Researcher: The target is a GYD domain-containing protein from Gammaproteobacteria: MAQFMVTATYTDSAFAGMANNPHNREEAIGKILSALNMSLESLHMTLGGKLFMVISGTAEAGGALMIVAGASGSVTDISVDEVFSAADQMDWMQSAAAVMGAYKPANA

The starting nanobody, numbered sequentially along its chain, is: QVQLQESGGGLVQAGGSLRLSCAASGRTDDIFLYAWFRQTPGKEREFVAAIILINDATLYADSVKGRLTISRGNAKNTVSLQMNVLKPDDTAVYYCAALELDDAEAYLYWGQGTQVTVSS

Modelled complex:
């Protein structure tokens, strides 16, 4: 299972729909994710109407989510990017440090 | 406003096959995908397979890959689940689900379920 950061921008029509029919966005998005065998880790929106969420699933399901989101007409500027934990970053830093330590000029 | 009806469940010996069918009726024009889930008593509903109607892409749970196949049925607004090499662990109530997308809303509809029992 991999983690993905999904970013998108709500359209004006989506905002009008939310104002006219307030509802739980986490619950609504959860139905889509459940149908794709994905889980929601976090969901946030900025004051500017940008959506940010972290989800877990397969790359295939992430691709399907991108198609579903694009077809919905409720968002634009959709991106789905695999993301990595702080523990992953620690592993990368340790690997880089090892390489950089071995990469010493042989100035004699 | 979408009604789903499963059929094709029953009792089968281990190693056998079953074909489940799900027929959708009502307002079906905005259905984006069909899925199959299953549930054993005392456990949460488990994802089995999904098919996305825009491009026929399919998704499977790891526990069923290579044995179960989701496809569009022969009739309009139907989906099938071909179940081969069945194991006792496949014993469950199988539910058809449909995801409708309408004006930024997602609606997930469920069928009544069909029992599949695999005897050892």
């Amino acid at each position: 299972m991999a983690q993905f950061m999904v970013t998108a921008t709500y359209t004006d029509s989506a905002f009008a729909g939310m104002a006219n029919n307030p509802h739980n966005r986490e619950e609504a998005i959860g139905k889509i994710l459940s149908a794709l065998n994905m889980s929601l880790e976090s969901l946030h929106m900025t004051l500017g109407g940008k959506l940010f969420m972290v989800i877990s699933g397969t790359a295939e399901a992430g691709g399907a989510l991108m198609i579903v989101a694009g077809a919905s007409g409720s968002v634009t500027d959709i991106s789905v990017d695999e993301v990595f934990s702080a523990a992953d970053q620690m592993d990368w830093m340790q690997s880089a440090a090892a390489v950089m330590g071995a990469y010493k000029p042989a100035n004699a | 406003q979408v009604q789903l009806q499963e059929s094709g469940g029953g009792l089968v010996q281990a190693g056998g096959s079953l074909r489940l069918s799900c027929a959708a009726s009502g307002r079906t024009d905005d259905i984006f995908l069909y899925a199959w889930f299953r549930q054993t008593p005392g456990k949460e509903r488990e994802f089995v397979a999904a098919i996305i109607l825009i491009n026929d892409a399919t998704l499977y749970a790891d526990s069923v890959k290579g044995r179960l196949t989701i496809s569009r049925g022969n009739a309009k607004n139907t989906v099938s689940l071909q179940m081969n090499v069945l194991k006792p662990d496949d014993t469950a109530v199988y539910y058809c689900a449909a995801l409708e997308l309408d004006d930024a809303e997602a609606y997930l509809y469920w069928g009544q379920g069909t029992q599949v029992t695999v005897s050892s």

Modeller: None of these binders has been made or tested, so every structure and binding effect is a prediction.

Researcher: What does Y107→D do in the binder's CDR3?

Modeller: The modelled interaction gets stronger. Y107 has no stable contact with the target, whereas the negatively charged D107 forms a salt bridge with target K31, a likely source of the gain. Binder F32 also shifts from target I67 and V68 toward S72. This design becomes the incumbent.

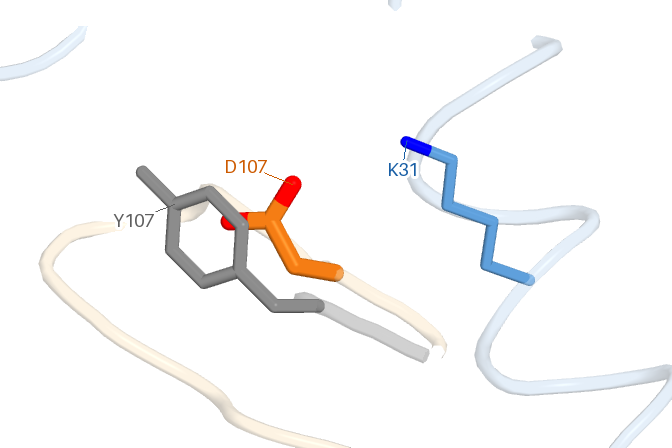
Y107→D beside target K31, with the old side chain gray, the new one orange and target residues blue. In every panel, a dashed line is a polar contact in that particular model; the discussion ignores those that don't recur across predictions.

Researcher: And D107→S at the same position?

Modeller: The calculation strongly disfavors it and finds no reliable binding pose. Serine is polar but short and uncharged, so it cannot reproduce the salt bridge to target K31. D107 stays.

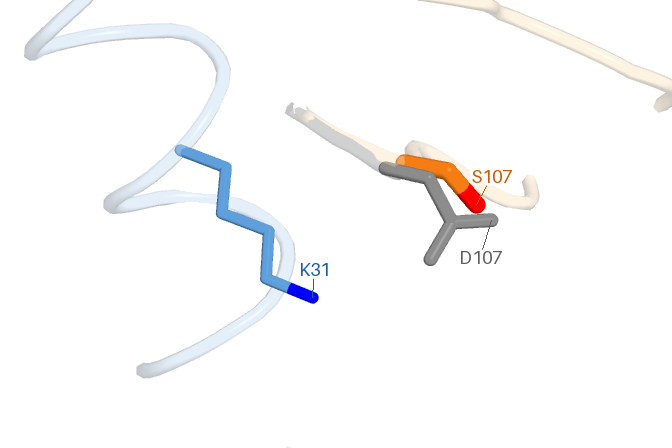
D107→S near target K31, with the variant laid onto the earlier design's pose.

Researcher: How does D30→N fare, in CDR1?

Modeller: It is favored by the calculation and joins the incumbent. Neither side chain holds a steady target contact, although nearby binder F32 regains its packing against target V68. Removing the charge may influence the loop indirectly, but the contacts give no clear explanation.

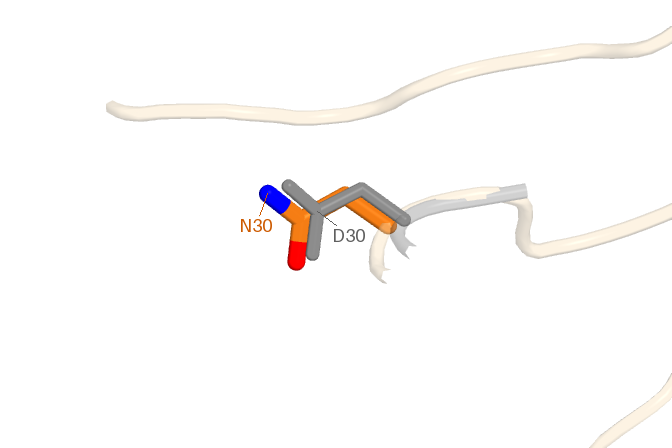
D30→N, with no target residue close enough to be drawn.

Researcher: What about I52→V in CDR2?

Modeller: The modelled interaction gets much weaker, and the binder's placement becomes uncertain. I52 rests against target A64 and V68. Valine is one carbon shorter and may fill that space less well in this particular design. The incumbent keeps I52.

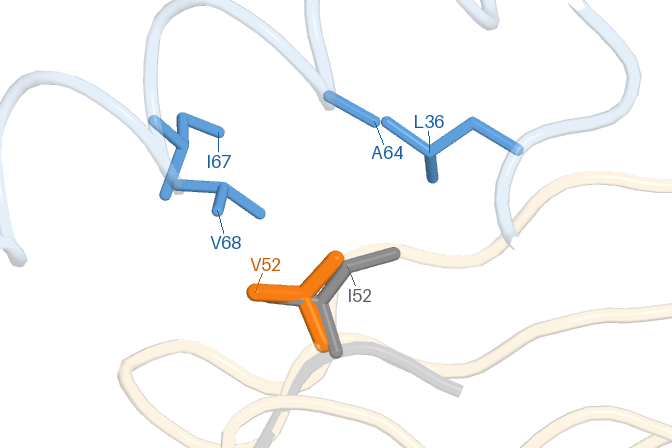
I52→V near target L36, A64, I67 and V68.

Researcher: Next is L99→Y, in CDR3.

Modeller: That is heavily disfavored, with no convincing complex predicted. L99 lies against I32 and A35, a nonpolar patch on a target helix. Tyrosine's larger, rigid ring and polar hydroxyl probably fit it poorly, so leucine remains.

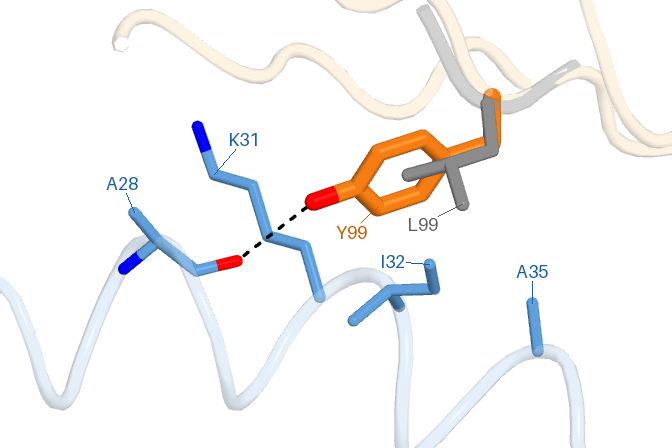
L99→Y near target A28, K31, I32 and A35.

Researcher: What happens with E105→F, further along that loop?

Modeller: The modelled interaction strengthens, giving a new incumbent. E105 hydrogen-bonds to target N21 and packs against it. F105 gives up that bond but lies against both N21 and H23, in a target loop. A broad aromatic face seems to suit this surface, even though binder A106 also loses a backbone hydrogen bond to target K31.

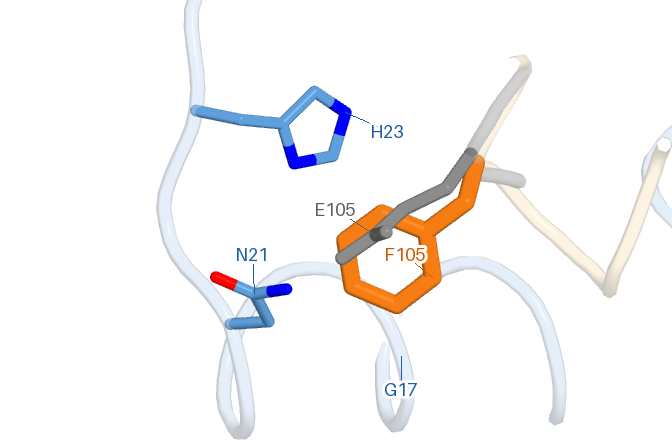
E105→F beside target G17, N21 and H23.

Researcher: And I54→G, back in CDR2?

Modeller: Predicted binding weakens sharply, leaving no dependable pose. I54 covers I67 and A71 on a target helix. Glycine removes that hydrophobic cover and allows more backbone freedom, either of which could be costly. I54 is retained.

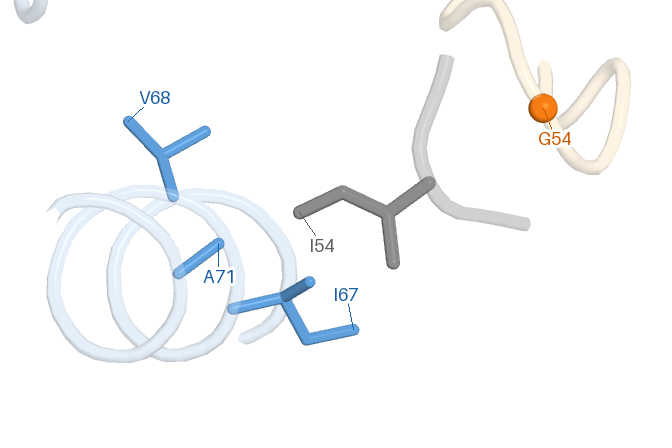
I54→G near target I67, V68 and A71.

Researcher: How do L101→Y/A104→Q work together in CDR3?

Modeller: The pair is strongly disfavored, and no trustworthy pose emerges. L101 contacts target I32 and S72, while A104 sits against A14 and hydrogen-bonds to R25 through its backbone. Both mutations add bulk, so crowding is plausible, but either could be responsible. Neither is kept.

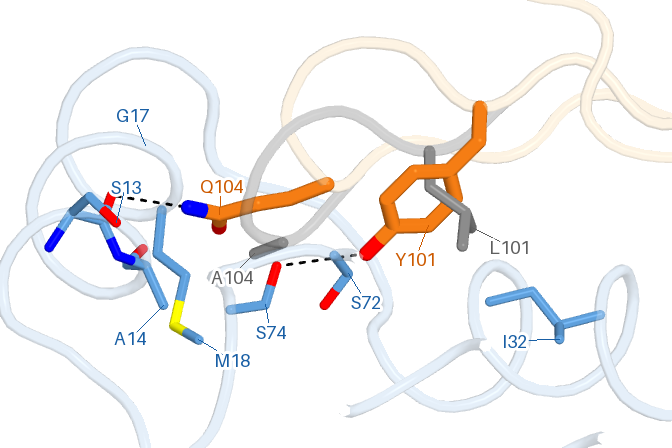
L101→Y/A104→Q near target S13, A14, I32, S72 and S74.

Researcher: What about L33→M/F105→I, spanning CDR1 and CDR3?

Modeller: The modelled interaction gets far weaker, without a well-defined complex. L33 packs against target A35 and L36, and F105 against N21 and H23. Both replacements are hydrophobic, but methionine is more flexible and isoleucine lacks a flat ring. Shape may matter at either site. The incumbent stands.

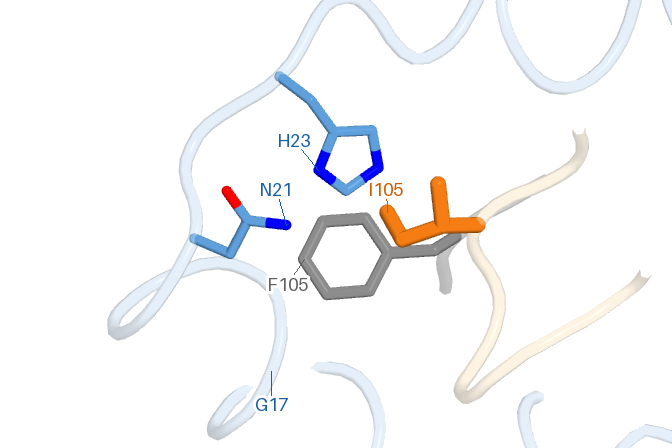
F105→I, one mutation of the pair, near target G17, N21 and H23.

Researcher: And if the pair is A104→G/F105→I?

Modeller: This too is heavily disfavored and dropped, with the pose unresolved. Glycine removes the methyl group touching target A14 and may loosen the backbone that bonds to R25. Sharing F105→I with the previous design casts suspicion on losing the ring, though that mutation is not tested alone.

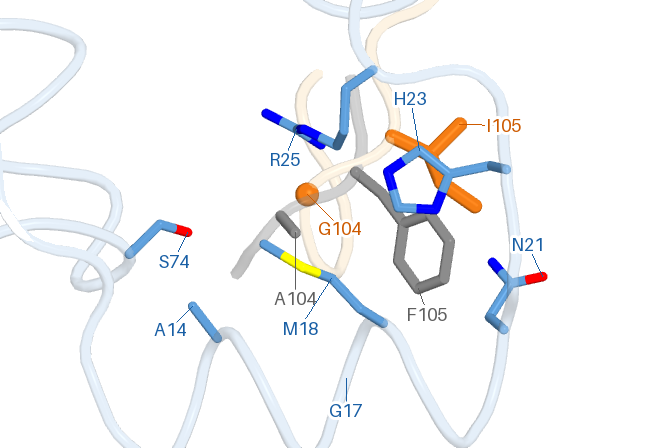
A104→G/F105→I near target A14, N21, H23 and R25.

Researcher: What does L99→A do?

Modeller: It makes the modelled interaction much weaker. Alanine only grazes target I32 and A35, which leucine covers. Binder F32 picks up target I32 but loses A71 and S72, and binder I54 also loses A71. Together with the tyrosine result, this suggests that position 99 needs a medium-sized hydrophobic side chain. L99 stays.

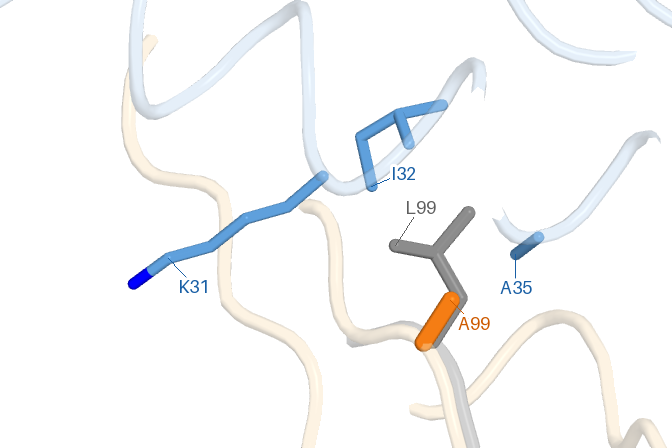
L99→A near target K31, I32 and A35.

Researcher: How about L59→S/F105→V?

Modeller: The calculation disfavors it by a wide margin and cannot place the binder reliably. L59, in CDR2, packs against target L36, E60 and A61, which a small polar serine would struggle to cover. Valine also removes the ring lying on target N21 and H23. The two effects cannot be separated, and neither mutation carries forward.

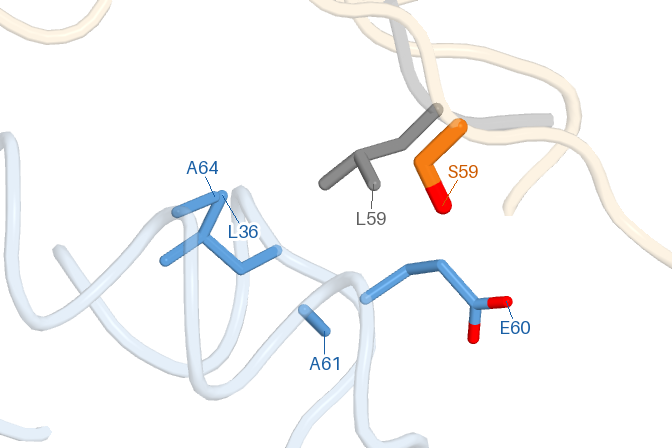
L59→S, one mutation of the pair, near target L36, E60, A61 and A64.

Researcher: What is the result for L33→M/L99→Q?

Modeller: The modelled interaction is again far weaker, with no credible pose. The two leucines jointly cover target I32, A35 and L36. Glutamine would put a polar amide against that nonpolar patch, though methionine may also contribute. Both leucines remain.

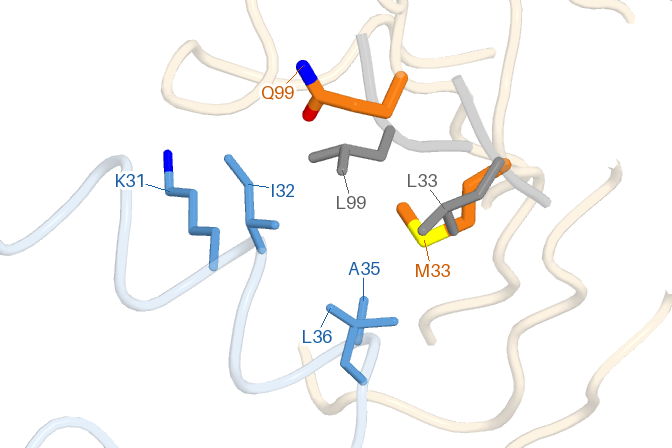
L33→M/L99→Q near target K31, I32, A35 and L36.

Researcher: And L108→V in CDR3?

Modeller: It is strongly disfavored, and the predicted pose becomes unreliable. L108 packs against target K31, the salt-bridge partner of binder D107. Lysine has a long hydrocarbon stem, which the shorter valine may fail to reach. The incumbent is unchanged.

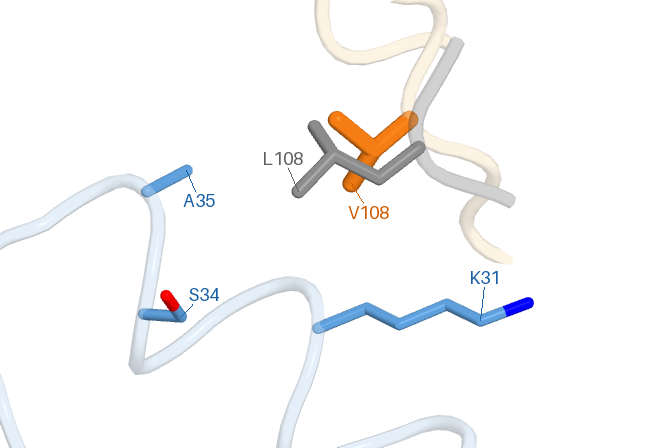
L108→V near target K31, S34 and A35.

Researcher: What comes of I52→V/L101→I?

Modeller: The modelled interaction gets stronger, and both mutations enter the incumbent. I101 keeps leucine's contacts with target I32 and S72. V52 keeps V68 but loses L36 and A64, while binder I54 loses I67 and A71, so the contacts do not explain the gain. I52→V is strongly disfavored on its own earlier, but this design also has I101 and F105. Its effect seems to depend on the surrounding sequence.

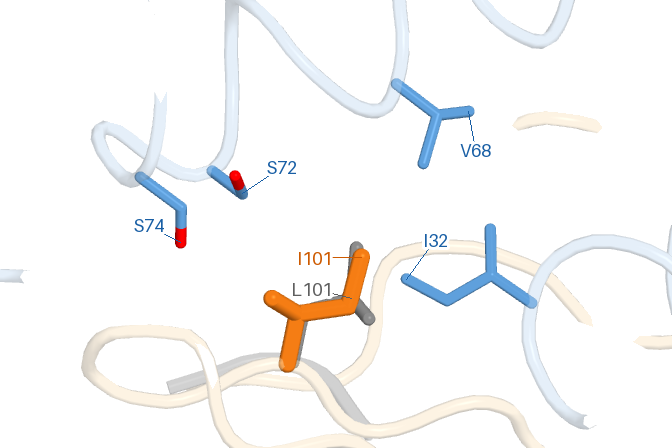
L101→I, one mutation of the pair, near target I32, V68, S72 and S74.

Researcher: What about N55→G in CDR2?

Modeller: The modelled interaction is essentially unchanged. N55 only brushes target I67, and glycine makes no lasting contact, while neighboring binder I54 regains I67. The asparagine side chain appears to contribute little, but with no clear gain the incumbent keeps it.

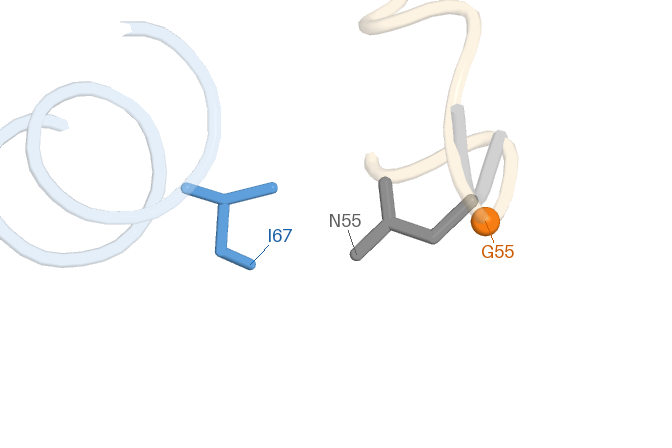
N55→G near target I67.

Researcher: And D107→Q?

Modeller: The calculation strongly disfavors it, yielding no secure pose. Glutamine can form hydrogen bonds but lacks the charge for a salt bridge with target K31. Aspartate outperforms tyrosine, serine and glutamine here, which suggests that negative charge matters. D107 stays.

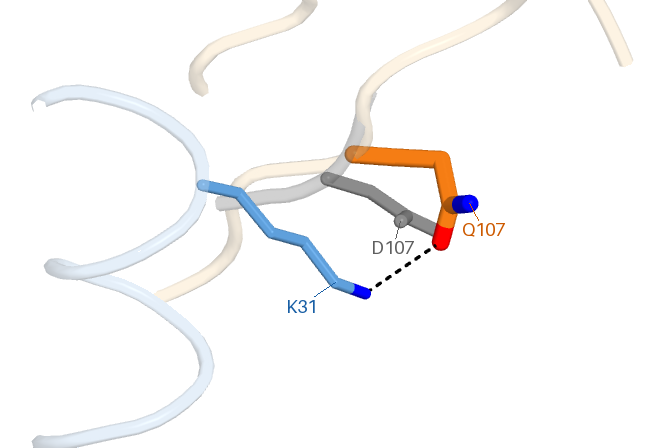
D107→Q near target K31.

Researcher: Which design is best overall?

Modeller: The incumbent carrying D30→N/I52→V/L101→I/E105→F/Y107→D. Its modelled interaction is much stronger than the starting design's, and its interface is predicted with confidence.

Its sequence is: QVQLQESGGGLVQAGGSLRLSCAASGRTDNIFLYAWFRQTPGKEREFVAAIVLINDATLYADSVKGRLTISRGNAKNTVSLQMNVLKPDDTAVYYCAALEIDDAFADLYWGQGTQVTVSS

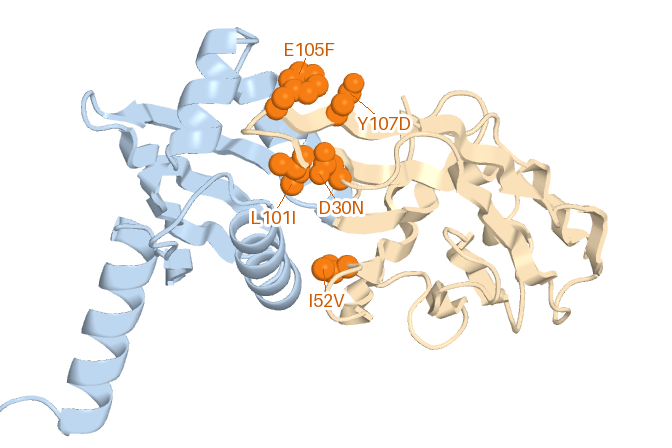
The whole final complex, with the target pale blue, the binder pale orange and side chains that differ from the start as orange spheres.

Researcher: What does this target want from a binder?

Modeller: The predictions favor well-fitted hydrophobic packing on its helices. Binder L33, L59, L99 and I101 cover the patch around target I32, A35 and L36, while binder F32 and V52 meet target V68, and framework F47 touches target N37. Target K31 is best served by a negative charge at binder position 107, with leucine at 108 packing alongside.

The calculation also favors an aromatic ring at binder position 105 against target H23, and neutral asparagine over aspartate at 30. A small alanine at 104 appears to fit, with backbone hydrogen bonds to target R25 and S74, although its replacements are only tested in pairs.

The changes to avoid, on these predictions, are neutralizing D107, making L99 much larger or smaller, shortening L108 and stripping position 54 to glycine. Even a conservative mutation such as I52→V needs judging in the full sequence that carries it.